The surface covered by this nanobody lay on an exonuclease domain-containing protein from Ligilactobacillus saerimneri, where two helices ran out into loops beside a few strand residues. It was largely polar, rich in glutamine and exposed backbone, with scattered charges and some hydrophobic side chains.

Target sequence: MSHAQMKREQGIGLAEVEQTGLGEVNNAKLNQLLYQLRTQKRHQAQTVMSEQTAAKVLSQPVPAPQPEVTSLVELRQVLNSTAQILILDLEFYGGKGTRVAQLAGQVYGSHERFNYLVFAPEAMTDAQQLKFLKETNLPYLDATKLDLTAVIERVNQFMHRQQIDYILSYDNHLDWRILNEEAKRYHWTPDQCFWKKPQDLDLEAILRQDALAGKTGISLQSLVGLLGINRELPFHQAQNDVTYMARVLQYYAHNINEEII

Starting nanobody: EVQLVESGGGLVQPGGSLRLSCAASGFTFRYYAMSWVRQAPGKGLEWVADIRGVMGSTYYVDSVKGRFTISRDNAKKSLYLQMNSLRAEDTAVYYCARLKNKKPDSREIDHRGQGTLVTVSS

The two are predicted to dock like this:
């Protein structure tokens, strides 16, 4: 099975990367492709980036704390350390994800995982409620026990048991904003907000900053295709996106770019 | 090369206190869970305490709870063990250790220092 070439719509030449026709990725070839993309992007970024970097720095609010991990080298070091990493993805009800619908997670390098669908009838259409009941095989009364507050409690317990140091996600700015709004709505205490204590690893931001020189990022679907990772699972389901992120991280831990660094 | 260098051991009376230090180099200290382990004369290694790199959660063997405090300073790449209310059975060589595995229950180590001797005696 080959991964379709996916492109981010702006400015980095990834449109020219061909989809591989085979279900396996050669490690040396993968490292070569990543090296070429990083070298090409850095050269173009250095020519253009001096003005954009200055404007970006000057326009930023003073300062949110800087992310601790900002490069693929640092990411690989974390992956190969004893740091515990929760790979996390959320899905939302509504057009722009206004209410949490699903939380899925997996501990990197482990079989420990969760996949919680959230029953939120105030945010769901009748069709969504029927789909929820069908997909969970739960009667309505038991479904009400899976509201967001109950799900958050279960995630907090999981994170404590697994001793999580980092939460890793893909392009998580909206996720944290939505979770913070839910926390206000439900009046959760700081201890209930599982996402606020661990360090944040945004894989999209790390790639954009390190490999793409701050330009337009790459979607998870496009990254999976570029790396030749098997695409047998549907995207945009939280448990599947977590699986794809885990596969991407496995490649970075073992295959990225000893030659580049 | 990973290097761990312990200091702070010495002779102390029962009920006394000592603070052990460990200087770490050759790796990104904050990414690793760290441990103190000890070896009493004629005995095997005993796990004493663990500390996580980022969250700083601490864990202790029951025999030292309430008396010992593990801490770390990631900026200085240093690990500490504050030992209070020392007893004769705390006499041992103490080793700073880097944990090897991500598994929460694993205390397997991949590197340790040369050790520092703590003697608790009248």

All structures and outcomes described here were computed from models of the interface, and none was measured. Residues are numbered sequentially along each chain, without an antibody numbering scheme.

In the starting model, the binder's CDR1 used R30 to form a salt bridge with target E68, while Y31, Y32 and A33 followed the target from Q77 to A83. In CDR2, R52 paired with target D165, flanked by V54, M55 and Y59. From CDR3, K102 hydrogen-bonded to the target backbone at L79, S81 and A83, and P104 rested against target Q162 and Q163. Each variant carried mutations in the binder and was compared with the baseline, the best design up to that point.

After Y31F and M55R, the predicted affinity for the target was lower. Y31 had lain against target Q77 and V78, and M55 against target K197. The variant could not be placed reliably, so its new contacts were unknown. Arginine may have been repelled by the nearby lysine, or the tyrosine hydroxyl may have been missed, but the two effects could not be separated.

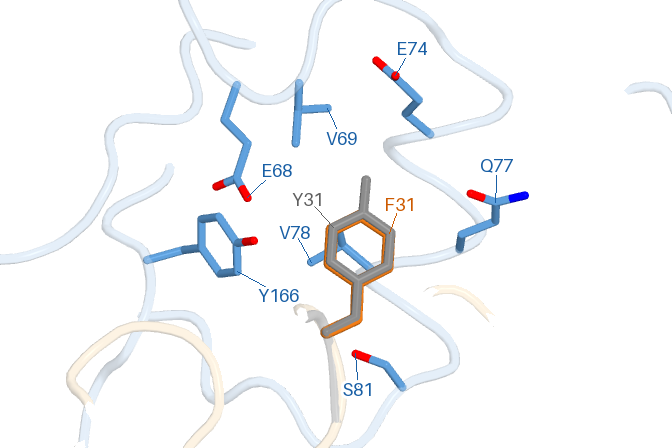
Y31F laid onto the baseline pose near target Q77, V78 and S81, with the old side chain gray, the new one orange and target residues blue. Throughout, dashed lines are the polar contacts of just the one model drawn; the description keeps to bonds found in a majority of the models.

Modelled binding after R52S and N101S was much weaker. R52 had linked two target loops, hydrogen-bonding to the backbone of T82 while lying along Q163 and pairing with D165. Binder N101, in CDR3, had only grazed T82. No dependable pose emerged. Serine has neither the reach nor the charge of arginine, which made position 52 the likelier cause.

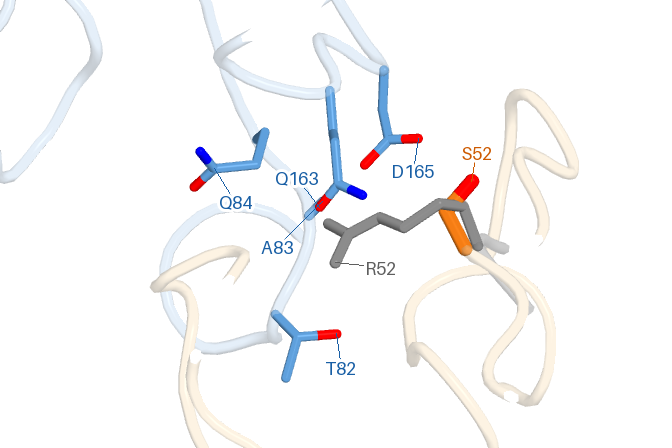
R52S beside target T82, Q163 and D165.

In the model, T28L appeared to leave the nanobody far worse at binding. T28 had made only glancing contact with target Q77, and the leucine variant had no trustworthy placement, so the contacts did not explain a loss this large. A small polar side chain may have suited the shape of CDR1 better than a larger hydrophobic one.

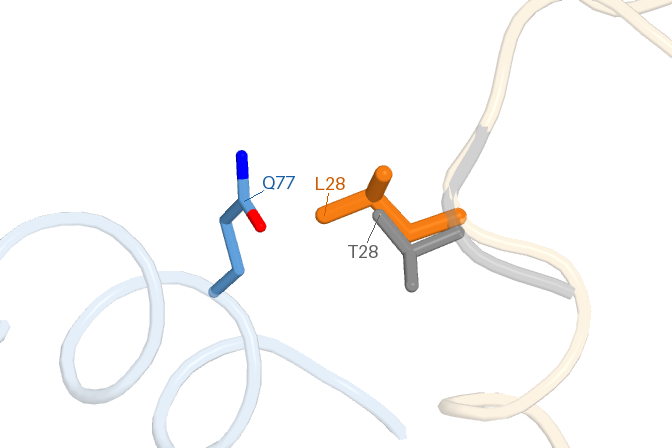
T28L laid onto the baseline pose near target Q77.

The variant with Y31T and Y59W gave a predicted loss of affinity. The ring of Y31 had covered target Q77 and V78, while Y59 had both touched and hydrogen-bonded to target Q163. The new arrangement was uncertain. Threonine would probably cover less of the helix, and tryptophan is bulkier than tyrosine and lacks its hydroxyl, so either mutation could have contributed.

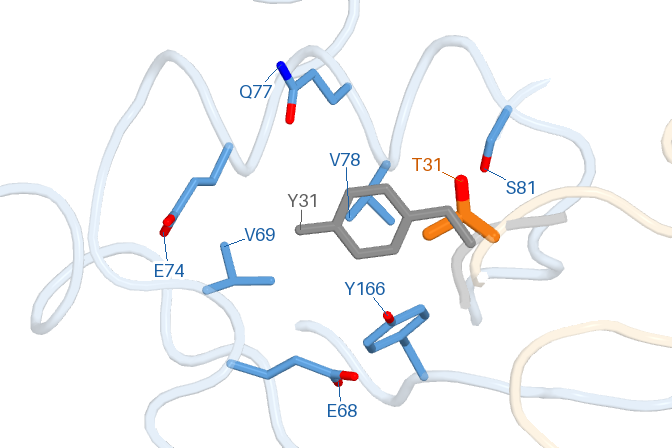
Y31T beside target Q77, V78 and S81.

After R52L alone, the computed affinity was lower. The model did not settle on a pose, but leucine can form neither the salt bridge to target D165 nor the side-chain hydrogen bond to the backbone of T82. Together with the earlier serine variant, this suggested that the site called for a long, positively charged hydrogen-bond donor, for which hydrophobic bulk was no substitute.

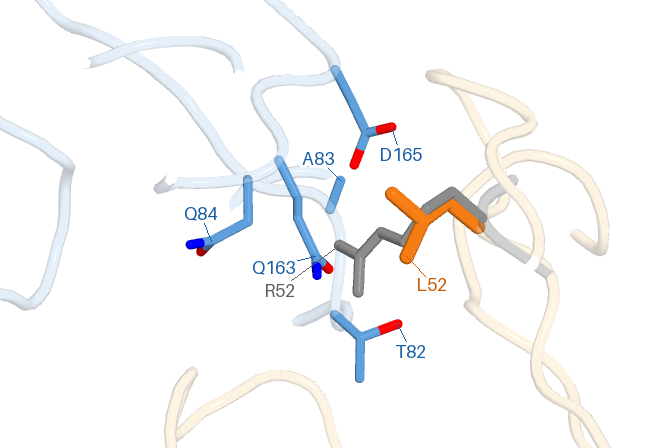
R52L laid onto the baseline pose near target T82, Q163 and D165.

Predicted binding after Y32F and N101D was about the same, and the baseline was kept. F32 leaned on target S81 as the tyrosine had, and D101 brushed target T82 as lightly as the asparagine. Unless the mutations offset each other, neither the hydroxyl at position 32 nor an added charge at 101 mattered much.

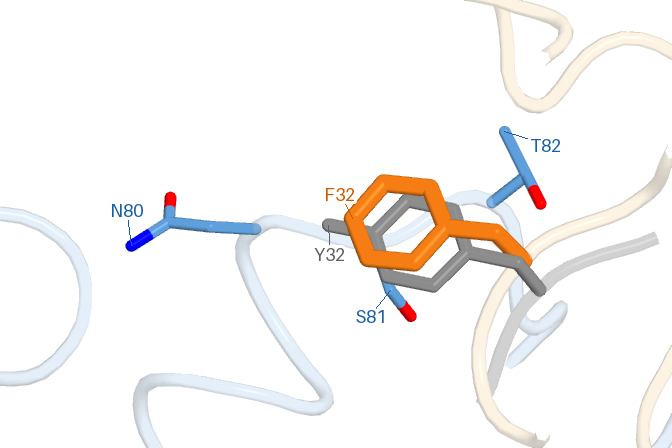
Y32F beside target N80, S81 and T82.

N101G appeared to leave the modelled nanobody no better or worse at binding. Glycine stayed at the fringe of target T82, and binder K102 lost its packing against that residue at no evident cost. The asparagine side chain therefore seemed dispensable, although the mutation was not adopted.

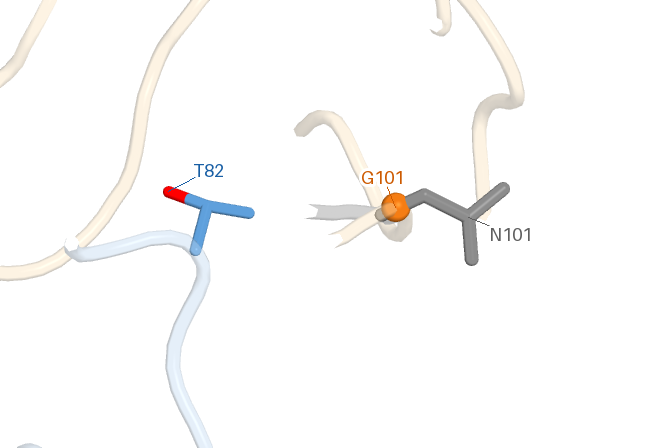
N101G beside target T82.

The variant with R30F and P104Q showed a large predicted loss of affinity. R30 had formed the salt bridge with target E68, and P104 had sat against target Q162 and Q163. No reliable complex was obtained. Phenylalanine cannot complement the charge of a glutamate, and replacing proline may have loosened CDR3, so both mutations were plausible causes.

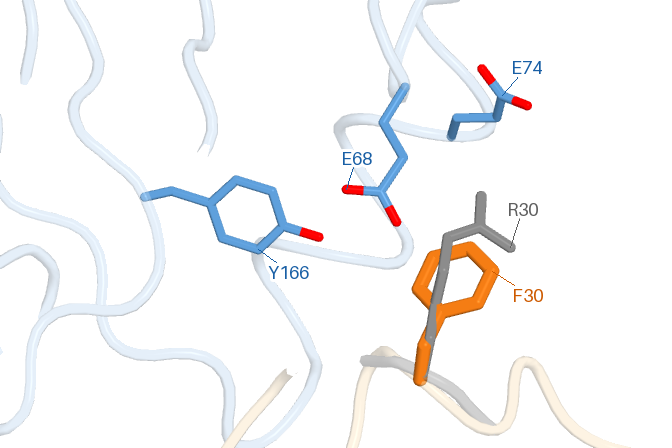
R30F laid onto the baseline pose near target E68, E74 and Y166.

After R30F and Y32S, the expected affinity was far lower. Again the pose was unresolved. Target E68 had lost its charged partner, and serine removed the ring that had met target S81. Two large losses sharing R30F pointed toward the salt bridge, although neither variant isolated that mutation.

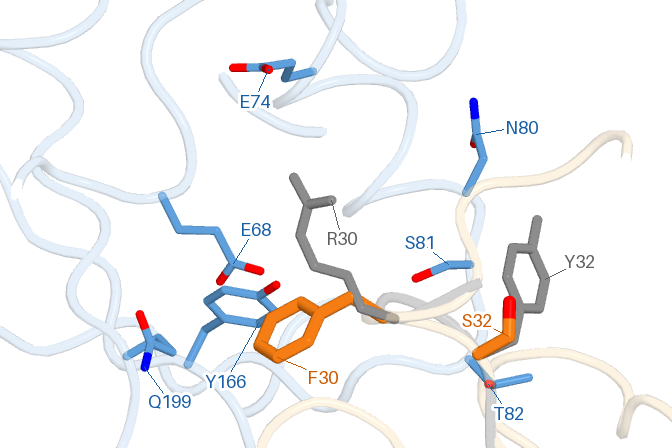
R30F and Y32S laid onto the baseline pose near target E68, N80, S81 and T82.

Binding after N101Y was predicted to be stronger, and this variant became the baseline. Tyrosine, like asparagine, only skimmed target T82, so the contacts did not account for the gain. Since glycine had made little difference, as had the variant containing aspartate, one possibility was that a large ring added support to CDR3 that smaller residues could not.

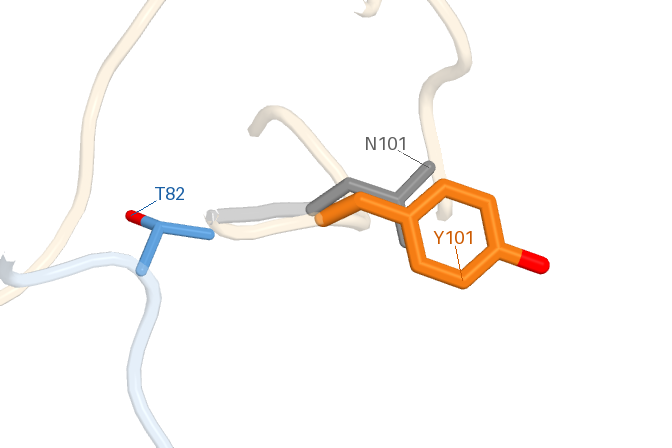
N101Y beside target T82.

In the model, adding A33V and K103D appeared to make the nanobody better at binding, and both joined N101Y in the baseline. V33 kept the backbone hydrogen bond that alanine had made with target T82, and its branched side chain now pressed against that threonine. Elsewhere, binder R52 gained a hydrogen bond to the backbone of target Q163, and binder M55 came against target D165. Position 103 had no lasting target contact as either lysine or aspartate. A closer fit around T82 was the more visible explanation, but the charge reversal could have helped indirectly.

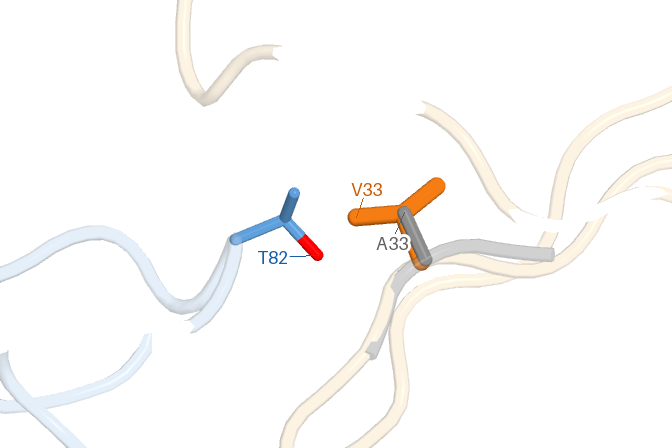
A33V beside target T82.

The variant with Y32W and L99G gave a predicted gain in affinity, and both mutations were carried forward. Y32 had by then been touching target S81 and T82, and the larger tryptophan ring extended this coverage to N80. Position 99 scarcely met T82 before or after. Binder T28 also gained a hydrogen bond to target Q77, K102 gained one to the backbone of target V78, and P104 renewed its contact with target Q162. The broader ring may have seated the binder more fully, and glycine may have made room for it, but neither mutation was tested alone.

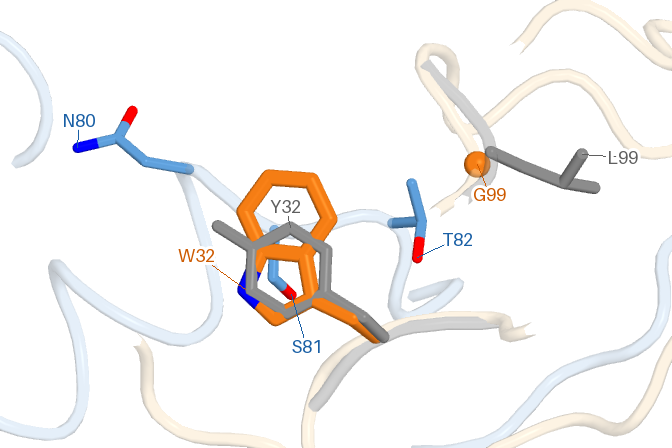
Y32W and L99G beside target N80, S81 and T82.

After V33H and P104H, the predicted affinity was far lower, and the baseline stood. V33 had fitted against target T82, and P104 against Q162 and Q163, whereas the histidines could not be located with confidence. An imidazole ring may have been too large for a site that accepted alanine and valine. This was also another large loss involving replacement of P104, though again alongside a second mutation.

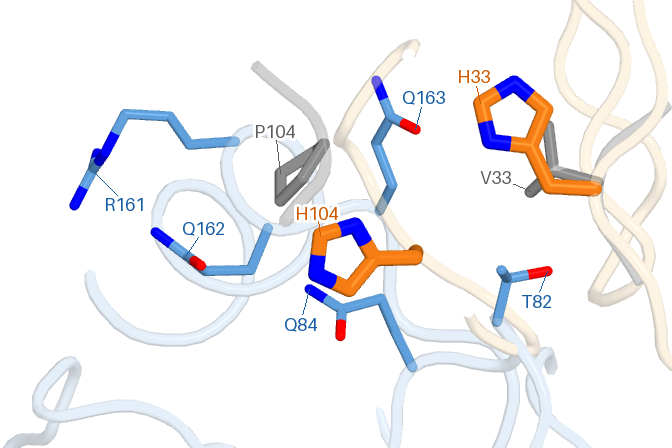
V33H and P104H laid onto the baseline pose near target T82, Q162 and Q163.

Computed binding after R30K and R52F was much weaker, and neither mutation was kept. In the baseline, R30 had paired with target E68, and R52 had engaged T82, Q163 and D165. The variant adopted a different pose, in which K30 formed a salt bridge with target D191 and F52 lay against target E153 and R154. Lysine preserved the positive charge and phenylalanine did not, so the loss of the polar network around R52 was the likelier cause, consistent with the serine and leucine variants. The new salt bridge belonged to a displaced binder and did not signal a better fit.

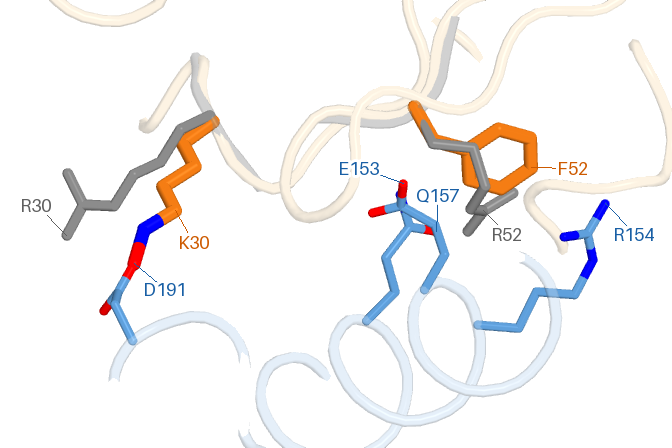
R30K and R52F near target E153, R154, Q157 and D191, with the old binder laid onto the new pose.

The best design overall carried Y32W, A33V, L99G, N101Y and K103D. It was predicted to bind far better than the starting nanobody, and its interface was modelled with confidence.

Final nanobody: EVQLVESGGGLVQPGGSLRLSCAASGFTFRYWVMSWVRQAPGKGLEWVADIRGVMGSTYYVDSVKGRFTISRDNAKKSLYLQMNSLRAEDTAVYYCARGKYKDPDSREIDHRGQGTLVTVSS

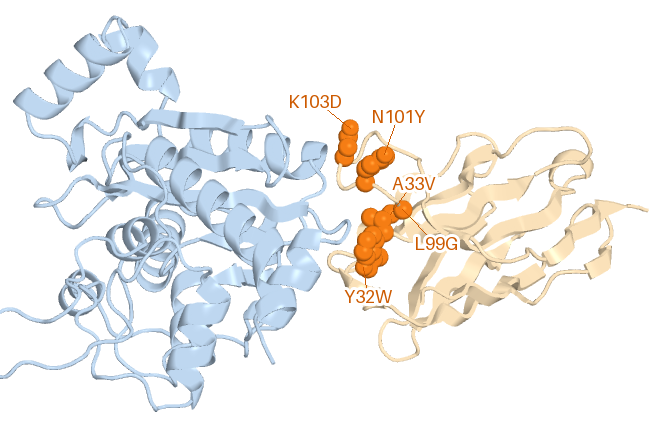
The whole final complex, with the target pale blue, the binder pale orange and the side chains that differ from the start as orange spheres.

Taken together, the predictions favored a binder that fitted closely around the target loop from N80 to A83 and offered positive charges to E68 and D165. The best-supported requirement was arginine at binder position 52, bridging target T82, Q163 and D165, followed by arginine at 30, opposite E68. The preferred CDR1 also had a small polar threonine at 28, tyrosine at 31 over the target helix, a broad aromatic ring at 32 and a compact valine at 33. Binder K102 supplied hydrogen bonds to the target backbone and V54 supplied packing, although neither was varied. M55, Y59 and P104 completed the contact surface, and tyrosine was favored at 101 despite hardly meeting the target. G99 and D103 accompanied gains without being shown to cause them.

The predictions argued against uncharged residues at 52 and against leucine at 28. On the weaker evidence of paired mutations, they also disfavored removing the charge at 30, shrinking the aromatic residues at 31 or 32, adding a ring at 33 or a larger one at 59, placing arginine at 55 beside target K197, and replacing the proline at 104.